The site on the regulatory protein RecX poses a mixed chemical problem: a patch of nonpolar side chains lies beside a stretch rich in lysine and arginine. A binder covering both has to displace water while leaving charged groups either paired or solvated.

The target sequence: MTSEAFTVIYNKSLDIVSRREHSRHEVFQKLDKRFPDHISIIEDVLEKLKLNKIIDDERFAEMYLNSRARKGFGPKKIEMELNAKRVESYLINDAIEAYEGWLENALQELKKKFKGIEPTDYQSKMKQKQFLFNRGFTTQIIERVL

The starting minibinder, 70 residues long: GPSEAEKKAAEDFIAHRQYFHKKNLARALAKGITEDAFFNDKNDGDVLEGNSEEDKKIFKELKSRLKSLL

Predicted starting complex, target first:
């Protein structure tokens, strides 16, 4: 564990995070792949990035959720994606709760997919419910819009 | 904790990355690259190809500043 190895890994970490926001786990995975068997040094580099706020899982979760919600994905799908990036559950839940557009987004997705045609029978209503489930909307949201 | 010089260097890096990220995402979407592919670095083209030489130089300088403060 040398200052030379830290400097090399730190330099690579800056290349990684310069492109876009990353979760801490995403940076870990890229560094571990590039520099196998250097876990302790990688953790020290990640802590340095965190202290400088160059990485920040709270900021990452908010940015990622807002981006995916604007593309029409519901909270359950986004939660699954953020869990896969190892963002802590309380940060994910905070971001979901702060977003105020879930109902409006669900209605917009229905309008885009079904051209504004409201369901008039059981089969068409189930088809629209299944579509929103697949987009990651909760039962509670689906029942409020259908 | 980080020195005042290190805090400033990190703040400048973060601010420029936020600007750069927006440009790169917009460029990727315009080329038909999905947002999922962009966030997972699985795009088929080099969306960074349209970055200005000034943006590339600025990132190089910001990275150098951070490294010099280790």
């Amino acid at each position: 564990m040398t200052s030379e190895a830290f400097t090399v890994i730190y330099n690579k970490s800056l290349d990684i995070v310069s492109r876009r926001e990353h979760s801490r786990h995403e940076v870990f995975q890229k560094l571990d792949k590039r520099f196998p068997d250097h876990i302790s040094i990688i953790e020290d580099v990640l802590e340095k990035l965190k202290l400088n706020k160059i990485i920040d899982d709270e900021r990452f979760a908010e940015m990622y959720l807002n981006s995916r919600a604007r593309k029409g994905f519901g909270p359950k799908k986004i939660e699954m994606e953020l869990n896969a990036k190892r963002v802590e559950s309380y940060l994910i839940n905070d971001a979901i709760e702060a977003y105020e557009g879930w109902l409006e987004n669900a209605l917009q997705e229905l309008k885009k997919k079904f051209k504004g045609i409201e369901p008039t029978d059981y089969q068409s209503k189930m088809k629209q419910k299944q579509f929103l489930f697949n987009r990651g909307f909760t039962t509670q949201i689906i029942e409020r819009v259908l | 904790g980080p020195s005042e010089a290190e805090k400033k260097a990190a703040e400048d890096f973060i601010a420029h990355r936020q600007y750069f990220h927006k440009k790169n995402l917009a460029r990727a979407l315009a080329k038909g690259i999905t947002e999922d592919a962009f966030f997972n670095d699985k795009n088929d083209g080099d969306v960074l190809e349209g970055n200005s030489e000034e943006d590339k130089k600025i990132f190089k300088e910001l990275k150098s500043r951070l490294k010099s403060l280790l």

Every structure and binding outcome here is a computed prediction, with no affinity measurement behind it. Each candidate modifies the template, meaning the best design so far. Residues belong to the binder unless assigned to RecX or the target.

## Candidate 1: N40->Y

Swap in N40->Y on helix 2 and predicted binding stays about the same. Asparagine's hydrogen bond to RecX K85 gives way to a tyrosine contact with RecX E81, apparently an even trade. The starting design remains the template.

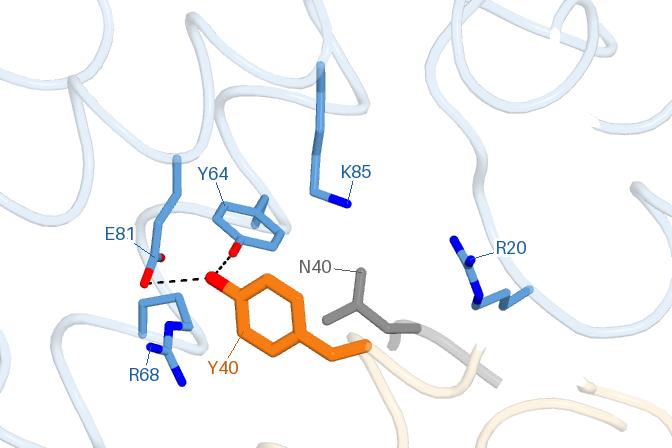
N40->Y, with the old side chain gray, the new one orange and target residues, including E81 and K85, blue. The close-ups each come from a single predicted structure, whose polar contacts are dashed; the text counts only contacts that most of the models share.

## Candidate 2: A10->L and F13->I

All told, the A10->L, F13->I variant is predicted to bind far more weakly. In the template's helix 1, A10 sits against RecX N52 and I54, while F13 covers RecX L14, V17, S18 and I54. The variant cannot be placed reliably, and either substitution could be responsible.

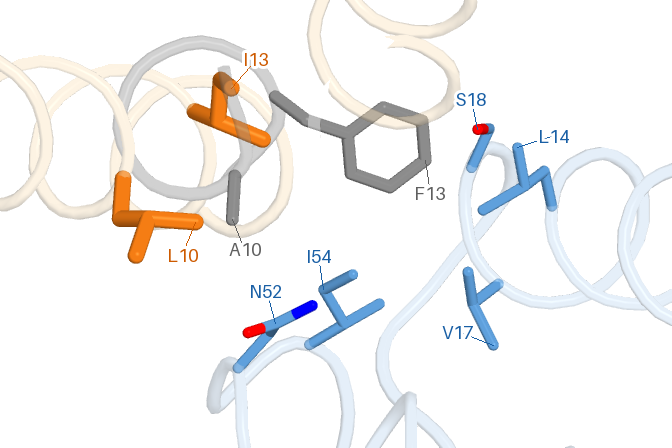
A10->L and F13->I near target L14, V17, N52 and I54.

## Candidate 3: F13->Q

With F13->Q alone, predicted affinity is far lower than the template's. No dependable binding arrangement emerges. Polar glutamine is probably a poor replacement for a ring lying across the target's nonpolar L14, V17 and I54.

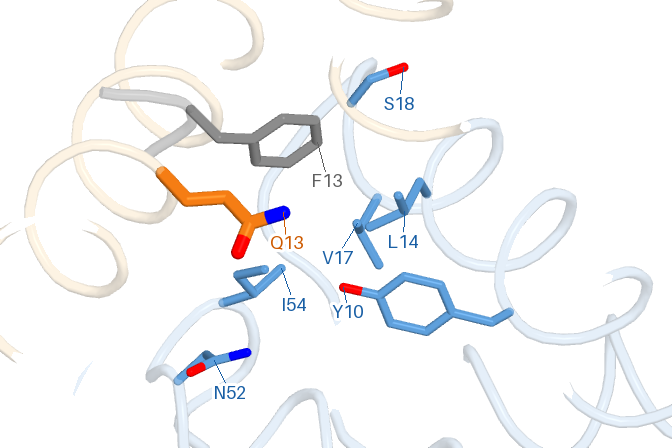
F13->Q laid onto the template's pose, near target L14, V17 and I54.

## Candidate 4: L66->V

Against the template, L66->V on helix 3 is predicted to be worse. Leucine reaches RecX Y10, L14 and I54, whereas valine keeps only L14. It is still hydrophobic, but seems too short to span the patch.

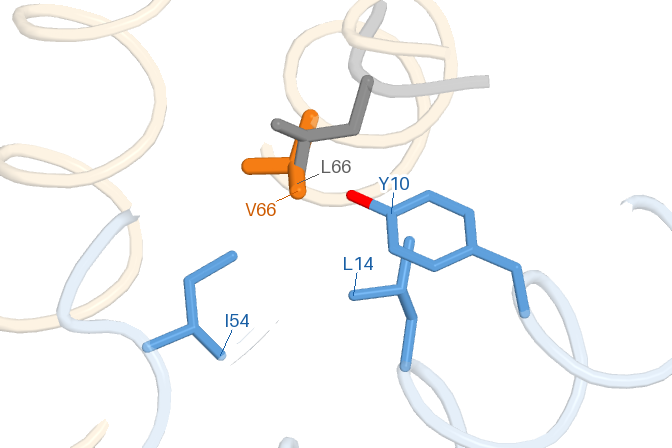
L66->V beside target Y10, L14 and I54.

## Candidate 5: F13->L and L70->Y

Introducing F13->L and L70->Y is expected to lower binding. L13 only grazes RecX I54. At the binder's tail, Y70 keeps leucine's contacts with RecX F6, T7 and Y10, adding the target's K48 and a hydrogen bond to its T7. That suggests, without proving, that position 13 carries the cost.

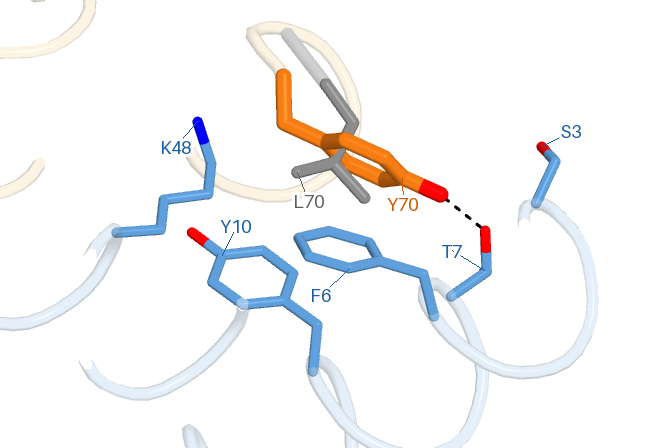
L70->Y among target F6, T7, Y10 and K48.

## Candidate 6: A10->L and F13->A

Swap in A10->L with F13->A and the modelled binder ends up far weaker, with no trustworthy placement. Alanine presumably leaves bare the patch that phenylalanine covers, though leucine might also crowd RecX N52 and I54.

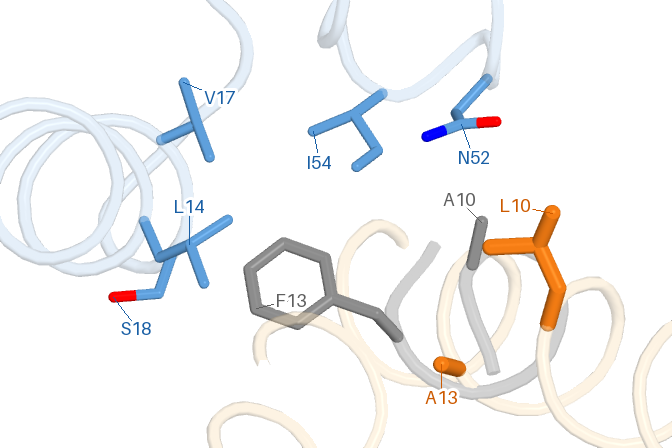
A10->L and F13->A near target L14, V17, N52 and I54.

## Candidate 7: D46->P

Overall, the D46->P variant is predicted to bind more strongly. In the loop after helix 2, aspartate has no lasting partner, while proline rests against RecX D15 and makes a backbone hydrogen bond with RecX R19. Nearby N43 and D44 gain contacts too. Proline may steady the loop, and removing a negative charge near the target's D15 may help. This becomes the template.

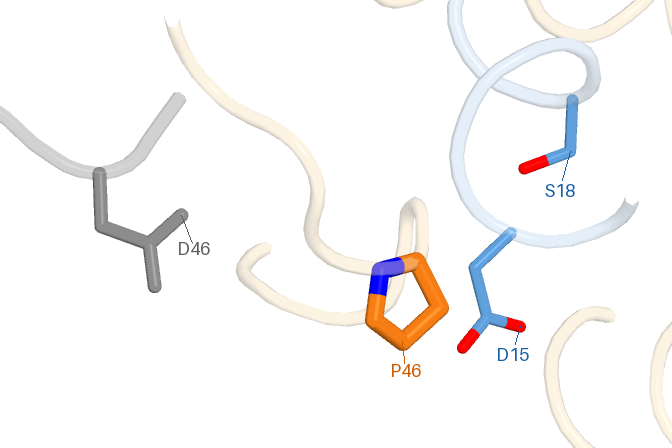
D46->P near target D15 and S18, with the old binder laid onto the new pose.

## Candidate 8: F39->I and K67->I

For F39->I with K67->I, computed affinity is higher than the template's. On helix 2, I39 keeps the backbone hydrogen bond with RecX R20 and adds contact with RecX Y64. On helix 3, I67 stays against RecX Y10 and N11 without lysine's hydrogen bond. Nonpolar contact with either tyrosine could explain the gain, and both substitutions carry forward.

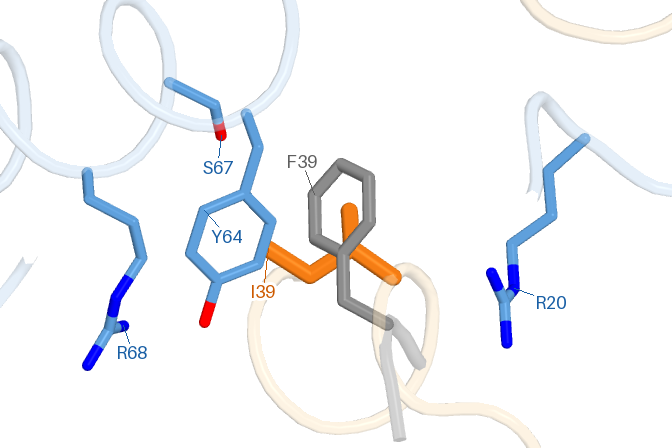
F39->I beside target R20 and Y64.

## Candidate 9: E35->D and L66->V

Compared with the template, E35->D plus L66->V is predicted to be far worse. On helix 2, position 35 trades a hydrogen bond to RecX S67 for a salt bridge with RecX K71. Valine again misses the target's I54, and E6 loses the target's N52. L66->V is already unfavorable alone, but D35's share is unclear.

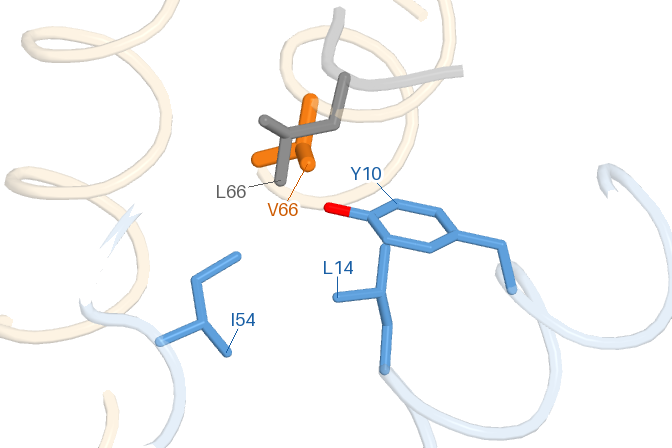
L66->V with target Y10, L14 and I54.

## Candidate 10: D41->Y and I67->T

Introducing D41->Y and I67->T lowers predicted binding. The loop tyrosine reaches RecX R20, F60, Y64 and K85, but forfeits aspartate's salt bridge with RecX R19. Threonine hydrogen bonds to RecX N11 while giving up isoleucine's packing there and against the target's Y10. Either loss could matter.

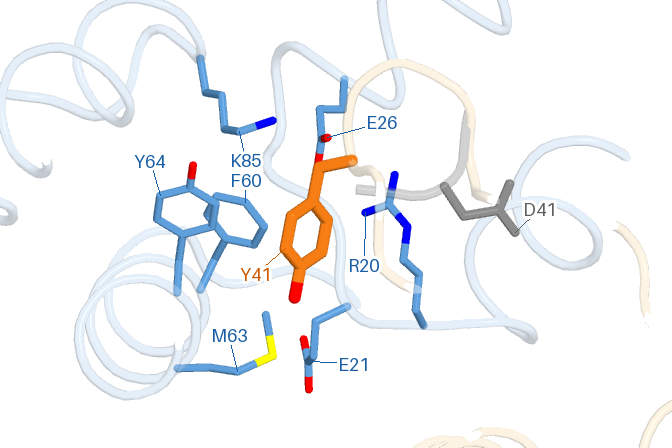
D41->Y near target R20, F60, Y64 and K85, with the old binder laid onto the new pose.

## Candidate 11: N24->D and I39->W

Swap in N24->D and I39->W and the design is expected to bind much like the template. On helix 1, D24 turns a glancing contact with RecX R19 into a salt bridge. Tryptophan spreads beyond RecX Y64 onto its F60, M63 and S67. However, D41 loses backbone hydrogen bonds, perhaps cancelling the gains. Neither substitution is kept.

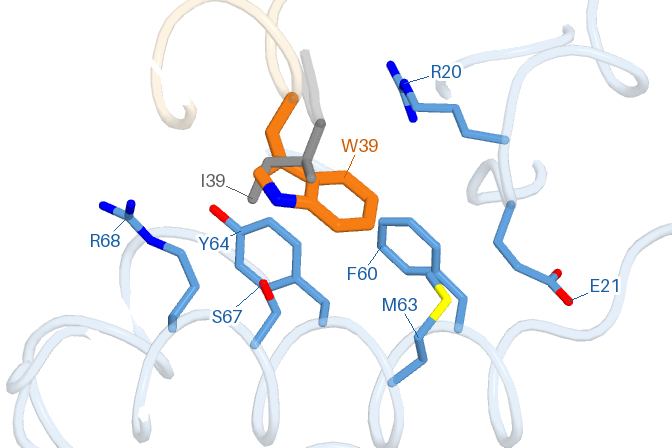
I39->W among target R20, F60, M63, Y64 and S67.

## Candidate 12: A10->Q and D44->Q

Taken together, A10->Q and D44->Q make predicted binding far weaker. Q10 hydrogen bonds to RecX N52 but loses the target's I54, and E6 parts from that same asparagine. In the loop, Q44 gives up aspartate's steady contacts, including a salt bridge with RecX R34. Both regions may contribute.

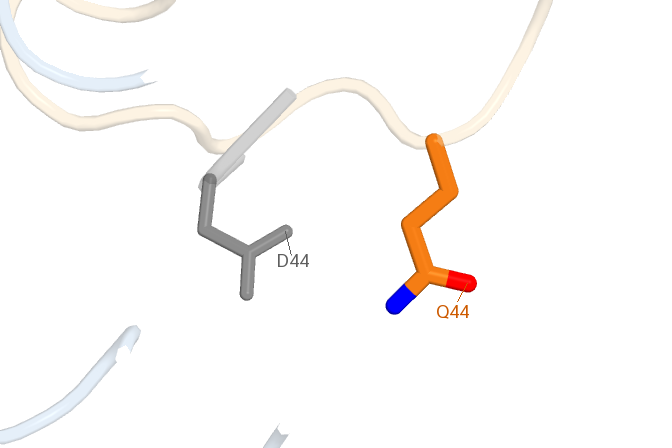
D44->Q, with the old binder laid onto the new pose and no target residue close enough to draw.

## Candidate 13: E6->W and L70->M

With E6->W and L70->M, modelled affinity falls below the template's. On helix 1, tryptophan touches RecX L51 and N52 but cannot reproduce glutamate's salt bridge with RecX K48. Methionine retains the target's F6, T7 and Y10 while losing its T2 and K48. Letting go of that lysine is a plausible cost.

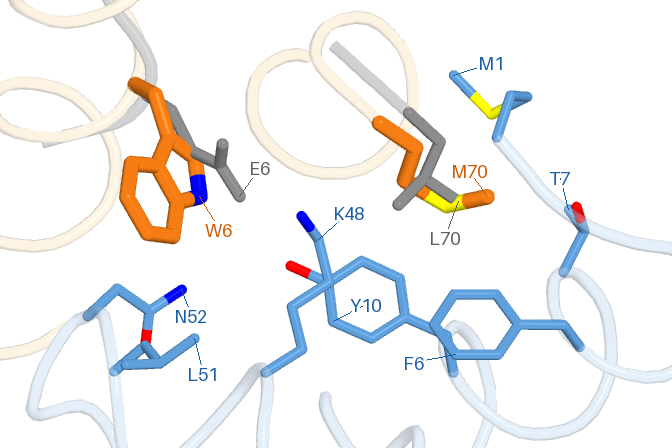
E6->W and L70->M near target F6, Y10, K48, L51 and N52.

## Candidate 14: R17->A and N43->D

Set against the template, R17->A with N43->D is predicted to be better. On helix 1, alanine sheds arginine's hydrogen bonds and its salt bridge with RecX E21, but also removes a positive charge close to RecX R59. Neighboring H21 gains contacts with the target's V17, S18 and R19. In the loop, D43 adds a salt bridge to asparagine's contact with RecX R19. Both substitutions enter the template.

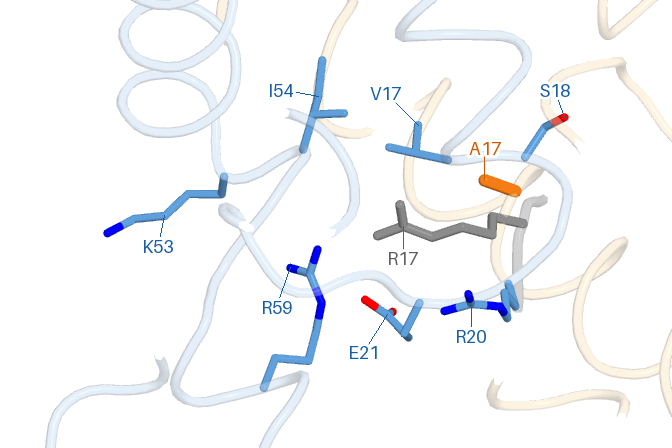
R17->A near target V17, S18, E21 and R59.

## Candidate 15: N40->Y

Introducing N40->Y into this template sharply lowers predicted binding. Tyrosine exchanges the hydrogen bond to RecX K85 for one to RecX Y64, while N24 loses its bonds to the backbone of RecX S18 and R19. The same substitution is neutral in the starting design, so its cost seems to depend on the surrounding interface.

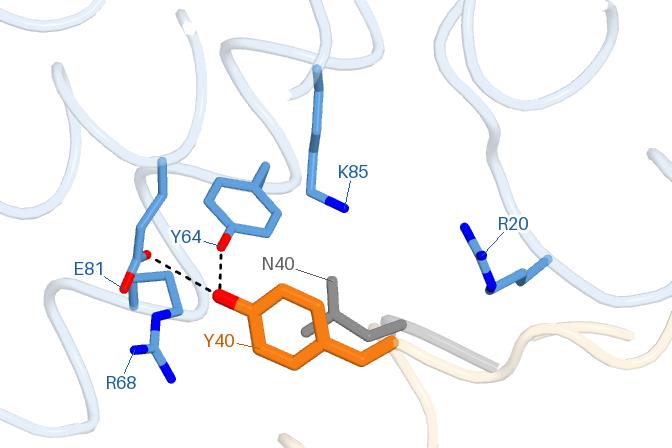
N40->Y beside target Y64 and K85.

## Candidate 16: I39->G and D44->E

Swap in I39->G and D44->E and the prediction is a far weaker binder. Glycine loses isoleucine's hold on RecX R20 and Y64, and may loosen helix 2. The longer acid at 44 pairs with RecX K12 instead of its R34, so preserving charge need not preserve the partner. The two effects cannot be separated.

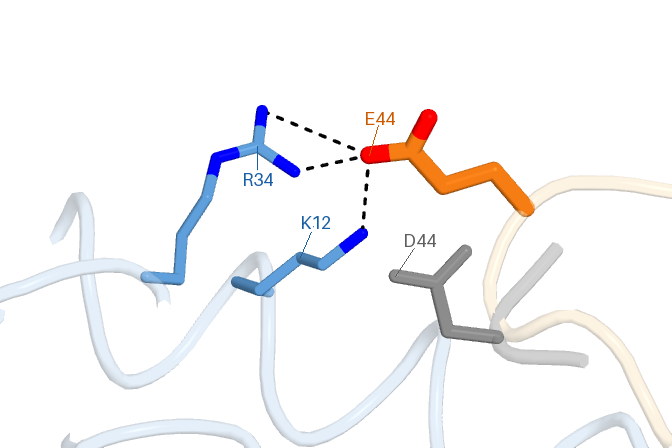
D44->E near target K12 and R34, with the old binder laid onto the new pose.

## Candidate 17: D44->Y and G45->Y

All told, the D44->Y, G45->Y variant is expected to bind more weakly. Neither tyrosine settles against the target. D44's salt bridge with RecX R34 and G45's backbone hydrogen bond with RecX R19 disappear, suggesting that this pair of bulky rings suits the loop poorly.

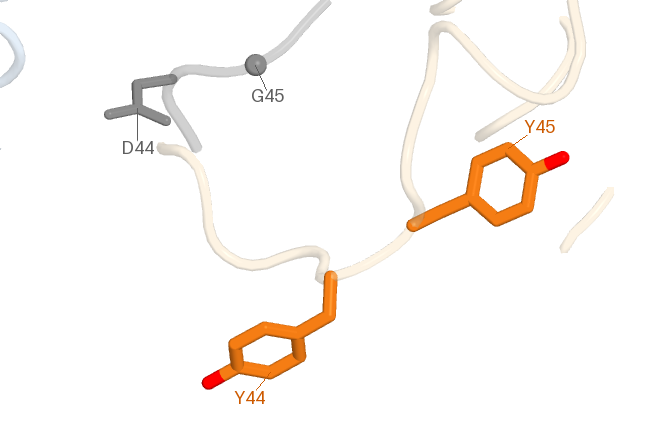
D44->Y and G45->Y, with the old binder laid onto the new pose and no target residue close enough to draw.

## Candidate 18: D43->L

For D43->L, predicted affinity is similar to the template's. Leucine loses the salt bridge with RecX R19 but still lies against it, and keeps the backbone hydrogen bond with RecX K30. Charge here looks dispensable, hinting that R17->A contributes to the earlier paired gain. The template stands.

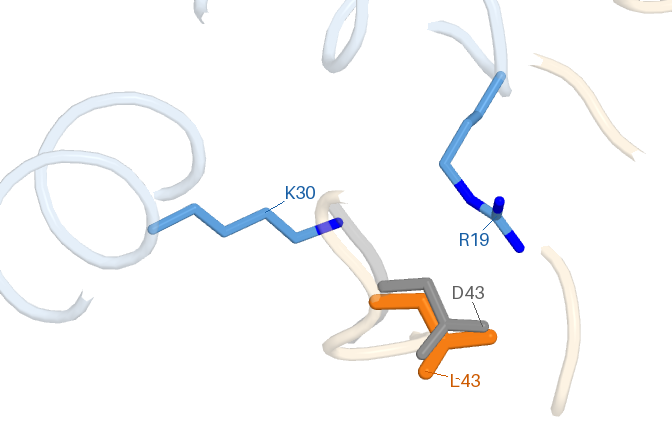
D43->L beside target R19 and K30.

## What the predictions favor

The best of the series is candidate 14, predicted to bind far better than the start. It carries R17->A, F39->I, N43->D, D46->P and K67->I.

Its sequence: GPSEAEKKAAEDFIAHAQYFHKKNLARALAKGITEDAFINDKDDGPVLEGNSEEDKKIFKELKSRLISLL

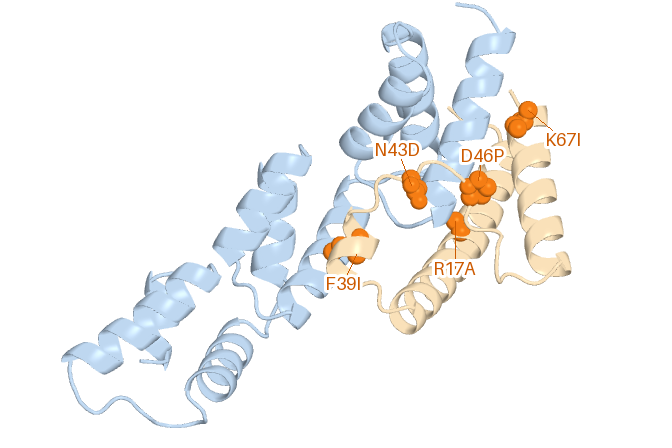
The final complex, with the target pale blue, the binder pale orange and side chains that differ from the start as orange spheres.

The predictions favor a hydrophobic face over RecX Y10, L14, V17 and I54, built on phenylalanine at 13 and leucine at 66. Around it, the best design keeps a small A10, nonpolar I67 and L70, and an acidic E6 for RecX K48, while I39 meets RecX Y64. Evidence for these supporting positions comes only from paired substitutions.

Along the target's basic stretch, they favor proline at 46 and, less certainly, aspartates at 41 and 44, glycine at 45 and a small, uncharged residue at 17. Position 43 accepts either aspartate or leucine.

They argue against losing the ring at 13, shortening 66, stripping the acids from 41 and 44, or putting tyrosine at 40 in the final interface. A larger side chain may add contacts locally while costing others elsewhere.